# Mutating a minibinder against an Anaeromyxobacter antibiotic biosynthesis monooxygenase

Target, the antibiotic biosynthesis monooxygenase: MTLLTTPLENDPALQFRIDAFEVPEDARAEFEAAMTRNLELLTSLPGFRGHLVFRKTGGPSRFGLVTLAIWESRAALDAAGVAVRAHYERIGFDRAAALARWQVRSELGGYEVLRPPE

Starting minibinder: SNKELEKFLKVVVKKLGKEYGASEEVQKALHEFLLEALSEEYEKGKSFKELGKIAKKKFINVLEKAKKDGIL

This is the structural model for those sequences.
């Protein structure tokens, strides 16, 4: 097993938000625009450490798009979730309705680096 | 101005944060949200009793939805 030797591997407090999306082609432009606006918001939030977006290049997964956001701590991740929800309320964005209209399927999760005992 | 509302909501959020296990960082984010969301109702003359009930509902709703929602 090869672990990353970067600062990401060496900070056990880091939290990784990994979301997977199946986005129909006719919704892709609108979905990606919304995703880009949220990334811009995330960069302003305390504890944000970085964001990557992955496009599927192969394999049987139904999820063609995966996003990774890195937070300095679980507390920072949780506060970011609140800030994003508050932003949606401020601008009148109904996330559930948008995802339904776009027929987007998603699986959402928060993660930490798995470390061996000792 | 809204300084009295700010002080009131800080107390409310601290109490709810203890009840729902929200960290200080989450409490700060919710305090900022509630202050913005309730300023108009406060200026219209709603009592702190009424504002407290609204604040609790919004606190719970945002906290629960933040746990379920992705960062879109």

All structures and effects on binding described here were predicted computationally, not measured in a laboratory.

## F33W and K68P

Binder Phe33, on helix 2, packed against target Ala86 and Glu89, while Lys68, in the C-terminal loop, grazed target Leu108. The mutant ranked worse than the starting design, which remained the template. It could not be placed reliably on the target. The larger indole may have fitted poorly, or proline may have constrained the loop.

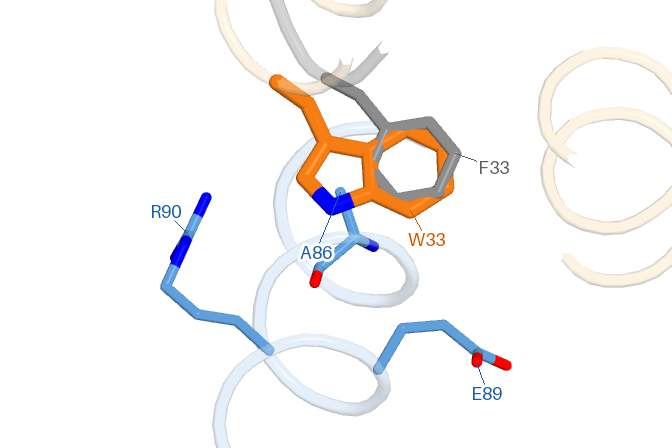
F33W beside target Ala86, Glu89 and Arg90, with the old side chain gray, the new one orange and target residues blue. These views use one predicted model apiece and draw its polar contacts as dashes; a bond that most other predictions lack is treated as absent in the text.

## E24K

Glu24, on binder helix 2, had no persistent contact with the target. Reversing its charge left the ranking essentially unchanged, and the template stayed. Lysine was equally detached, which probably explains the indifference, although binder Asp69 gained a backbone hydrogen bond to target Arg95.

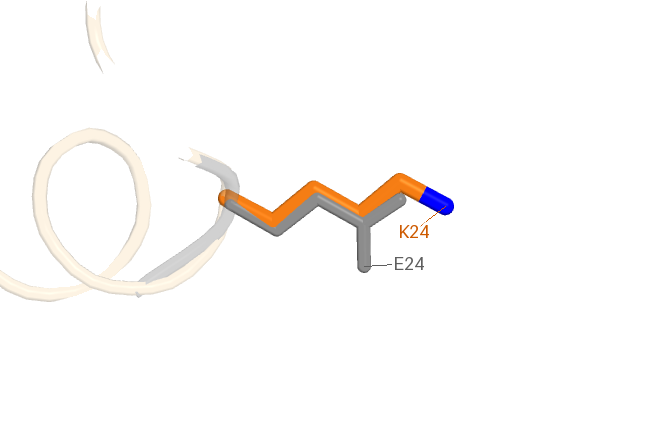
E24K, with no target residue near enough to be drawn.

## E25D and L30K

On binder helix 2, Glu25 rested on target Ala75 and Leu30 on target Val82. This mutant ranked far worse and had no dependable docking position. Lysine would bring a charge against a hydrophobic valine, and aspartate favors helices less than glutamate, so either could have been responsible.

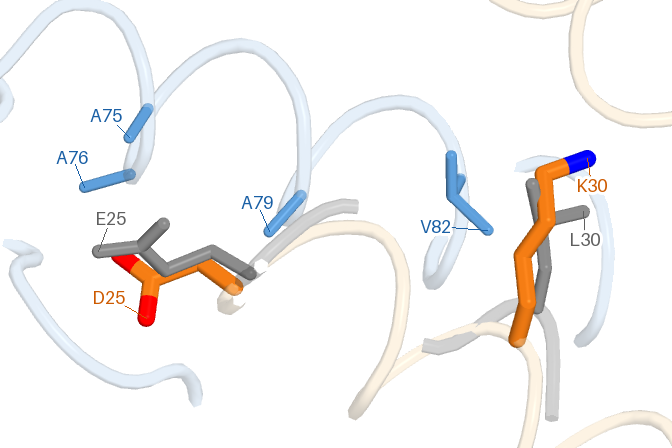
E25D and L30K with target Ala75, Ala76, Ala79 and Val82.

## L72E

The binder's last residue, Leu72, packed against target Asn38 and made a backbone hydrogen bond to it. With glutamate the ranking held about level, and the template was retained. Glu72 lay against target Phe21 and Arg95, with a salt bridge to Arg95 and backbone hydrogen bonds to Arg85 and Arg95. The tail seemed to have traded one arrangement for a comparable one.

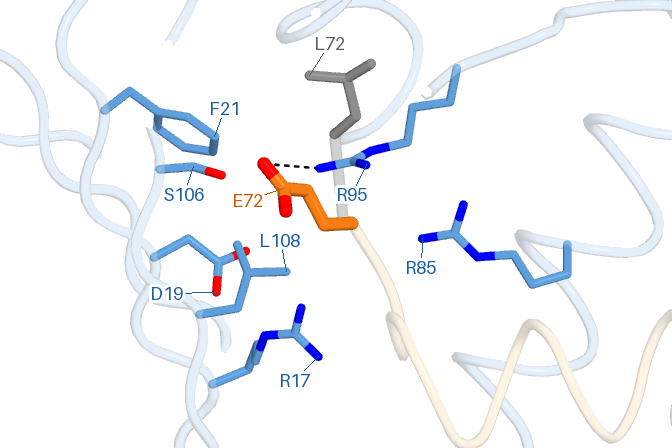
L72E among target residues including Phe21, Arg85 and Arg95.

## A66S and G70V

Ala66, on binder helix 3, touched target Val82, and loop residue Gly70 only brushed target Arg17, Asp19, Tyr88, Arg95 and Leu108. The modelled interface improved greatly, and this mutant became the template.

Ser66 now reached target Gly81 as well as Val82. Val70 packed against target Val84, Arg85 and Tyr88 and formed a backbone hydrogen bond to Arg17. Its neighbors adjusted, with binder Ile71 leaving target Leu42 for Asn38. Valine plausibly gave a flexible loop a hydrophobic anchor, though this pair could not separate its contribution from serine's.

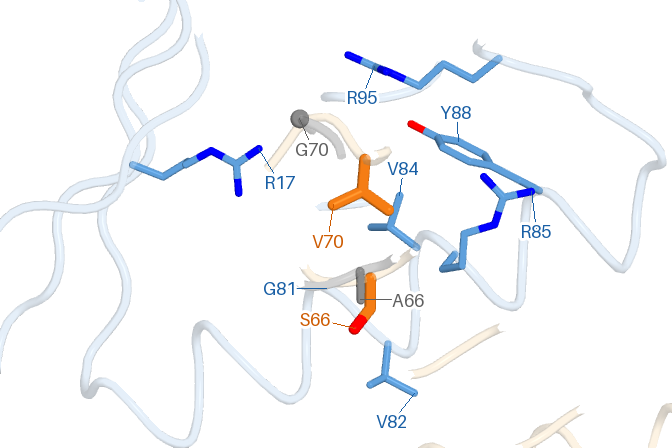
G70V and A66S with target Arg17, Gly81, Val82, Val84, Arg85 and Tyr88.

## E25I and A29T

Binder Glu25 lay against target Ala75, and Ala29, a helical turn along, against target Val82. Together the mutations ranked worse and were dropped. Ile25 shifted to target Ala79, Thr29 touched Val82 and Ala83, and binder Leu72 lost target Leu77. Threonine's hydroxyl may have suited this nonpolar patch poorly, but the contacts gave no clear cause.

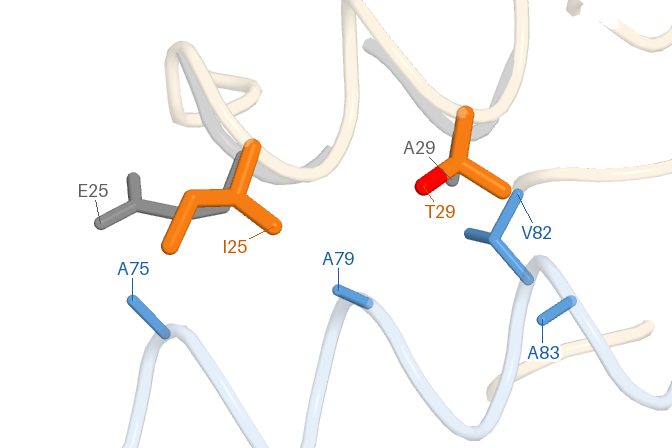
A29T and E25I facing target Ala75, Ala79, Val82 and Ala83.

## I71D

In the binder's loop, Ile71 packed on target Phe21 and Asn38, with backbone hydrogen bonds to Asn38 and Tyr88. Aspartate improved the modelled interface and joined the template.

Asp71 kept the Phe21 contact and the bond to Asn38, and added packing and a salt bridge with target Arg95. Binder Leu72 also gained a backbone hydrogen bond to target Asp19. Pairing with the arginine apparently outweighed any repulsion between Asp71 and the nearby Asp19.

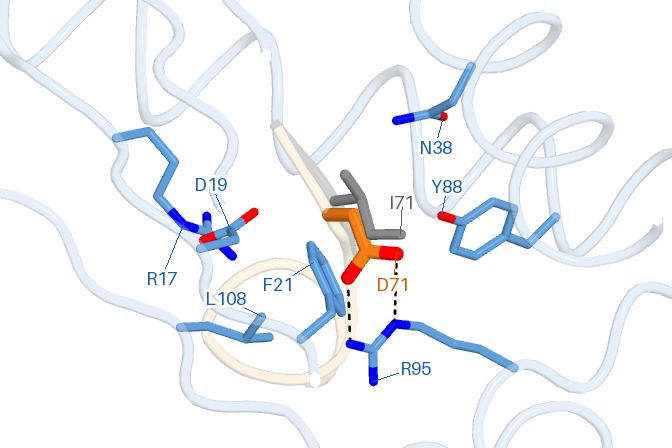
I71D with target Asp19, Phe21, Asn38, Tyr88 and Arg95.

## K65Q and D69Y

Lys65, on binder helix 3, packed against target Arg85 despite their like charges, while loop residue Asp69 formed salt bridges with target Arg85 and Arg95. The modelled interface deteriorated sharply, so neither mutation was kept.

Gln65 still touched Arg85, and both new residues made backbone hydrogen bonds to it, but Tyr69 lay against target Arg17, Leu108 and Gly109. Losing the aspartate's salt bridges probably cost more than relieving the lysine's repulsion returned.

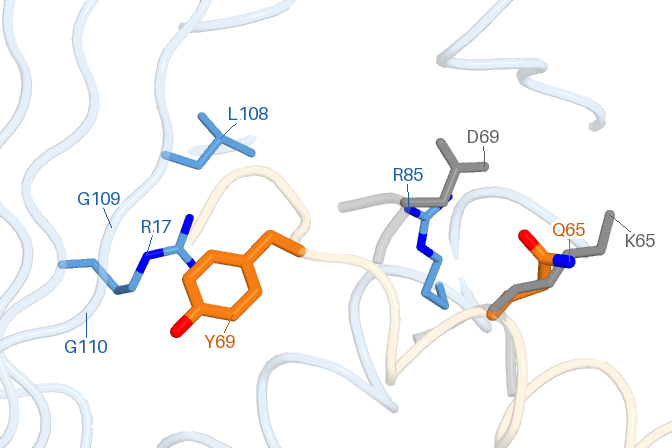
D69Y and K65Q near target Arg17, Arg85, Leu108 and Gly109, with the old binder laid onto the new pose.

## S66I and D69F

Binder Ser66 sat against target Gly81 and Val82, and Asp69 bridged target Arg85 and Arg95. The mutant ranked worse than the template. Ile66 extended to target Asp78, while Phe69 met Arg17, Leu108 and Gly110, and binder Val70 lost target Val84. Again an aromatic ring had replaced the salt bridges, suggesting that charge mattered at position 69, although isoleucine's bulk could have contributed.

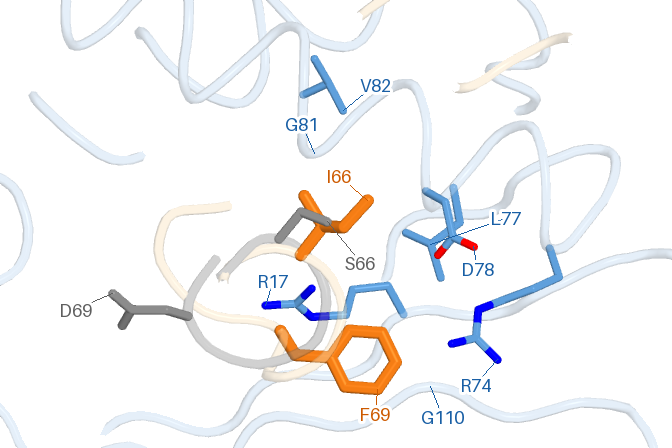
D69F and S66I near target Arg17, Asp78, Gly81, Val82 and Gly110, with the old binder laid onto the new pose.

## D71E and L72I

Binder Asp71 paired with target Arg95, and Leu72 packed among target Arg17, Leu77, Ala80, Gly81 and Val84. These chemically conservative mutations ranked far worse and were set aside.

Glu71 lost the salt bridge, lying against target Arg17 and Asp19 and hydrogen bonding to His51. Ile72 moved to target Phe21, Phe31 and Ala34, and binder Val70 lost its hold on target Arg17 and Tyr88. The longer acid may have pulled the tail out of register, though it was not tested alone.

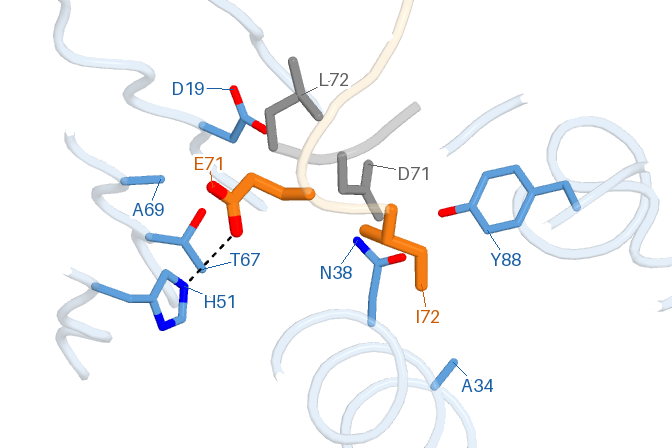
L72I and D71E near target Asp19, Ala34, Asn38 and His51, with the old binder laid onto the new pose.

## V70I and D71Y

Binder Val70 nestled against target Gly81, Val84, Arg85 and Tyr88, while Asp71 contacted target Phe21, Asn38 and Arg95. Enlarging both made the modelled interface deteriorate badly. Ile70 touched only target Leu108, Tyr71 found no stable partner, and binder Leu72 lost target Asp19, Ala80 and Gly81. The enlarged loop probably no longer fitted its site, and it had also lost a salt bridge.

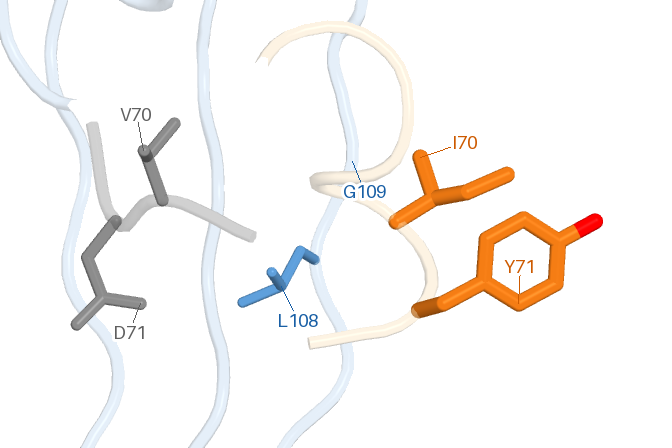
D71Y and V70I near target Leu108 and Gly109, with the old binder laid onto the new pose.

## E36D and K65D

Glu36, on binder helix 2, both packed against target Arg90 and formed a salt bridge with it, while Lys65 lay along target Arg85. The mutant ranked far worse, leaving the template in place.

Asp36 kept its salt bridge but lost the packing, and Asp65 gained a salt bridge to Arg85. These contacts did not explain so large a drop. Aspartate's low helix propensity may have played a part.

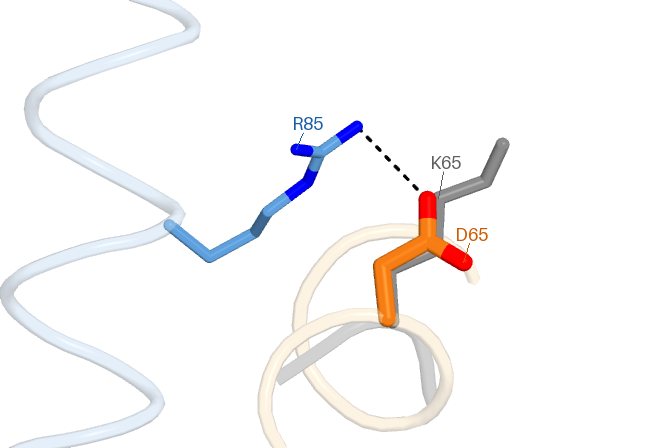
K65D beside target Arg85.

## F33R

Binder Phe33 covered target Ala86 and Glu89. With arginine in its place, the design ranked far worse, and no trustworthy complex emerged. Although arginine could in principle pair with Glu89, this site seemed to need the phenyl ring's size and nonpolar face, consistent with the earlier tryptophan mutant.

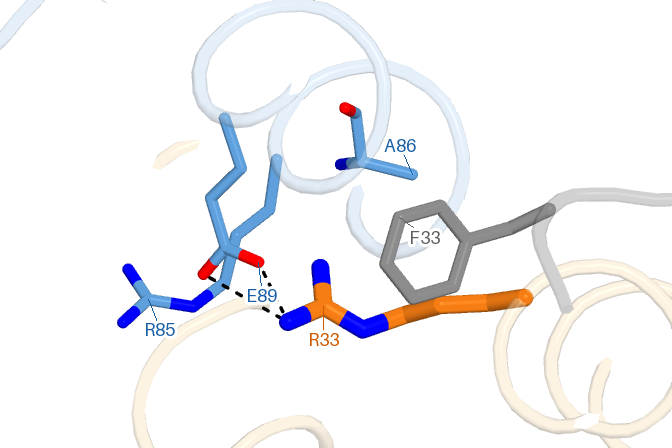
F33R with target Arg85, Ala86 and Glu89.

## V26Y

Val26, on binder helix 2, packed against target Asp78 and Ala79. Tyrosine ranked far worse and left the binding position uncertain. The closely apposed helices probably had no room for a large ring.

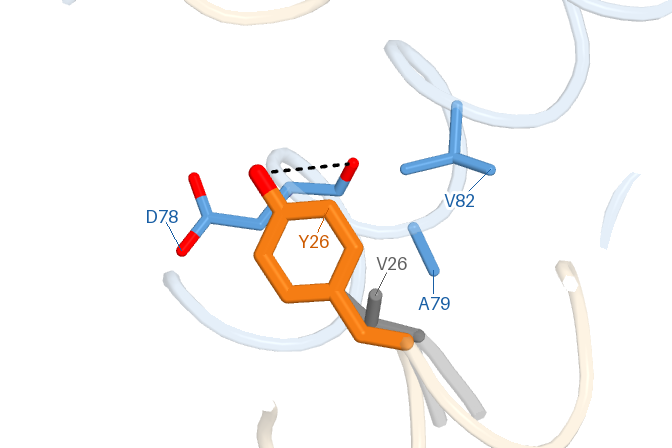
V26Y facing target Asp78, Ala79 and Val82.

## E36Q and S66D

Binder Glu36 paired with target Arg90, and Ser66 fitted against target Gly81 and Val82. This mutant ranked far below the template, with no convincing placement on the target. Glutamine could not form the salt bridge, and aspartate would press a charge against a nonpolar surface. Either might account for the result.

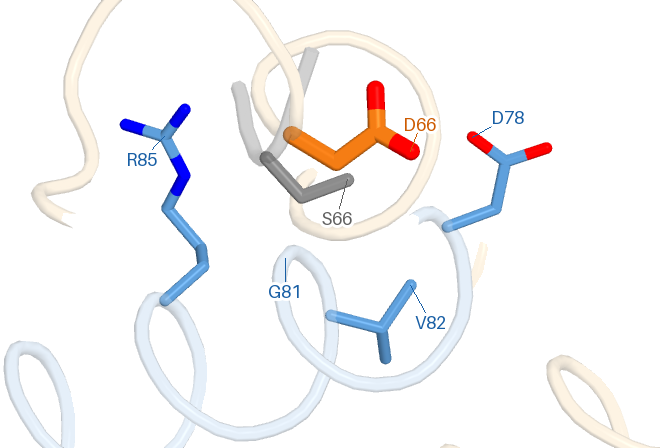
S66D with target Asp78, Gly81, Val82 and Arg85.

## V70G

This reversion removed the binder side chain that packed on target Gly81, Val84, Arg85 and Tyr88. The modelled interface deteriorated, and valine stayed.

Gly70 kept only the backbone hydrogen bond to target Arg17. Binder Asp69 lost its salt bridge to target Arg95, and new ones, from binder Lys65 to target Glu89 and from binder Asp71 to target Arg85, did not compensate. This single change showed that valine itself contributed to the prediction, probably by seating the loop.

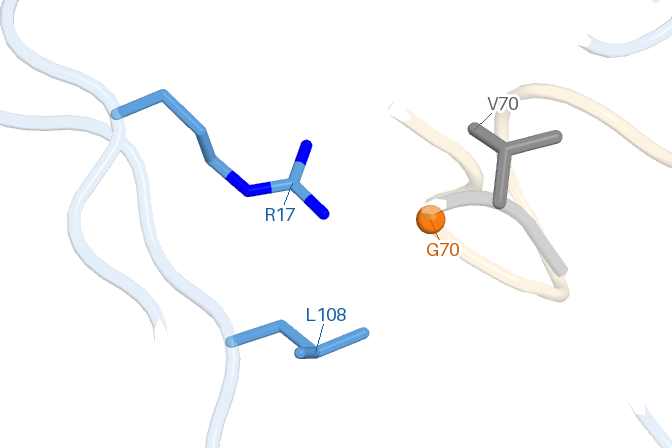
V70G near target Arg17 and Leu108, with the old binder laid onto the new pose.

## V70Q and D71L

Binder Val70 lay against the target helix around Val84, and Asp71 paired with target Arg95. Replacing both gave a mutant that ranked worse. Gln70 moved to target Phe21, Arg95, Ser106 and Leu108, hydrogen bonding to Ser106, while Leu71 made only backbone hydrogen bonds, to target Asp19 and Asn38. These presumably could not replace the valine's packing and the aspartate's charge.

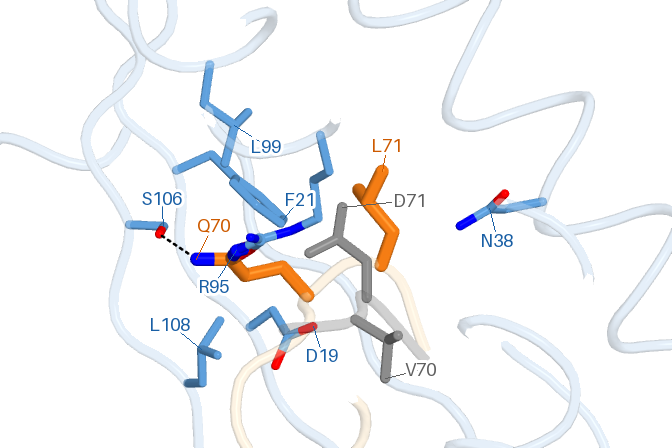
D71L and V70Q with target Asp19, Phe21, Asn38, Arg95, Ser106 and Leu108.

## A29I and L72I

Binder Ala29 touched only target Val82. Leu72 packed on target Arg17, Leu77, Ala80, Gly81 and Val84, with a backbone hydrogen bond to Asp19. The modelled interface improved, and both mutations were carried forward.

Ile29 spanned target Ala79, Val82 and Ala83. Ile72 kept most of leucine's packing, added target Leu42 and Trp71, and made a backbone hydrogen bond to Trp71. Binder Asp71 also gained a hydrogen bond to target Tyr88. Fuller hydrophobic packing was the likely reason, although neither mutation was isolated. L72I had fared very differently beside Glu71, so its effect may depend on its neighbor.

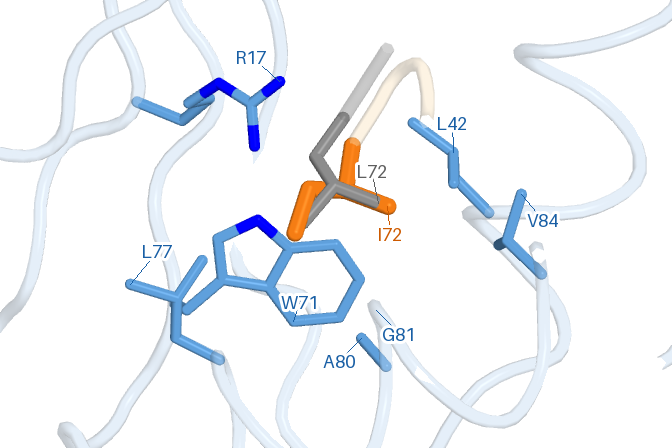
L72I among target Arg17, Leu42, Trp71, Leu77, Ala80, Gly81 and Val84.

## The final design

The best design carried A29I, A66S, G70V, I71D and L72I. It ranked far better than the start, and its interface was predicted with confidence.

Final sequence: SNKELEKFLKVVVKKLGKEYGASEEVQKILHEFLLEALSEEYEKGKSFKELGKIAKKKFINVLEKSKKDVDI

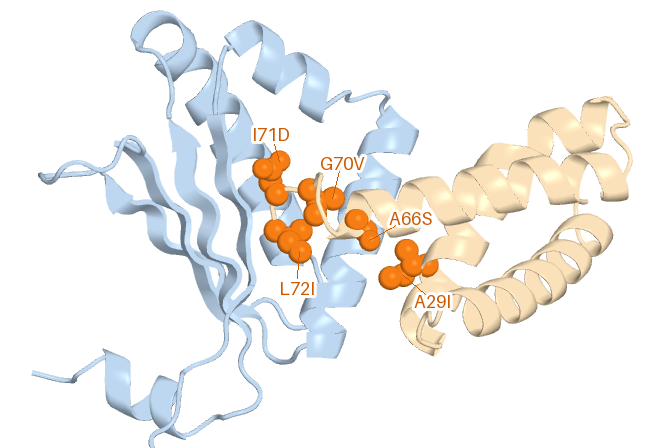
The final complex, with the target pale blue, the binder pale orange and the side chains that differ from the start as orange spheres.

## What this target wants from a binder

The predictions favor a close nonpolar fit along the target helix bearing Ala79, Val82, Ala83 and Ala86, supplied by binder Val26, Ile29, Leu30, Phe33 and Val62, with a small residue such as serine at position 66. They favor acids facing the target's arginines: binder Glu36 at Arg90, Asp69 at Arg85 and Arg95, and Asp71 at Arg95. In the binder's tail, they favor a compact valine at 70 against target Val84 and Tyr88, and isoleucine at 72 reaching target Leu42, Trp71 and Leu77, although glutamate was tolerated there in the starting design.

The clearest things to avoid, by these predictions, are tyrosine at binder position 26, arginine at 33 and glycine at 70. Paired mutations also argue, less directly, against charges at 30 or 66, aromatics at 69 and anything larger than aspartate at 71. An added salt bridge did not guarantee a better modelled interface, and even conservative changes in the tail could rearrange its contacts.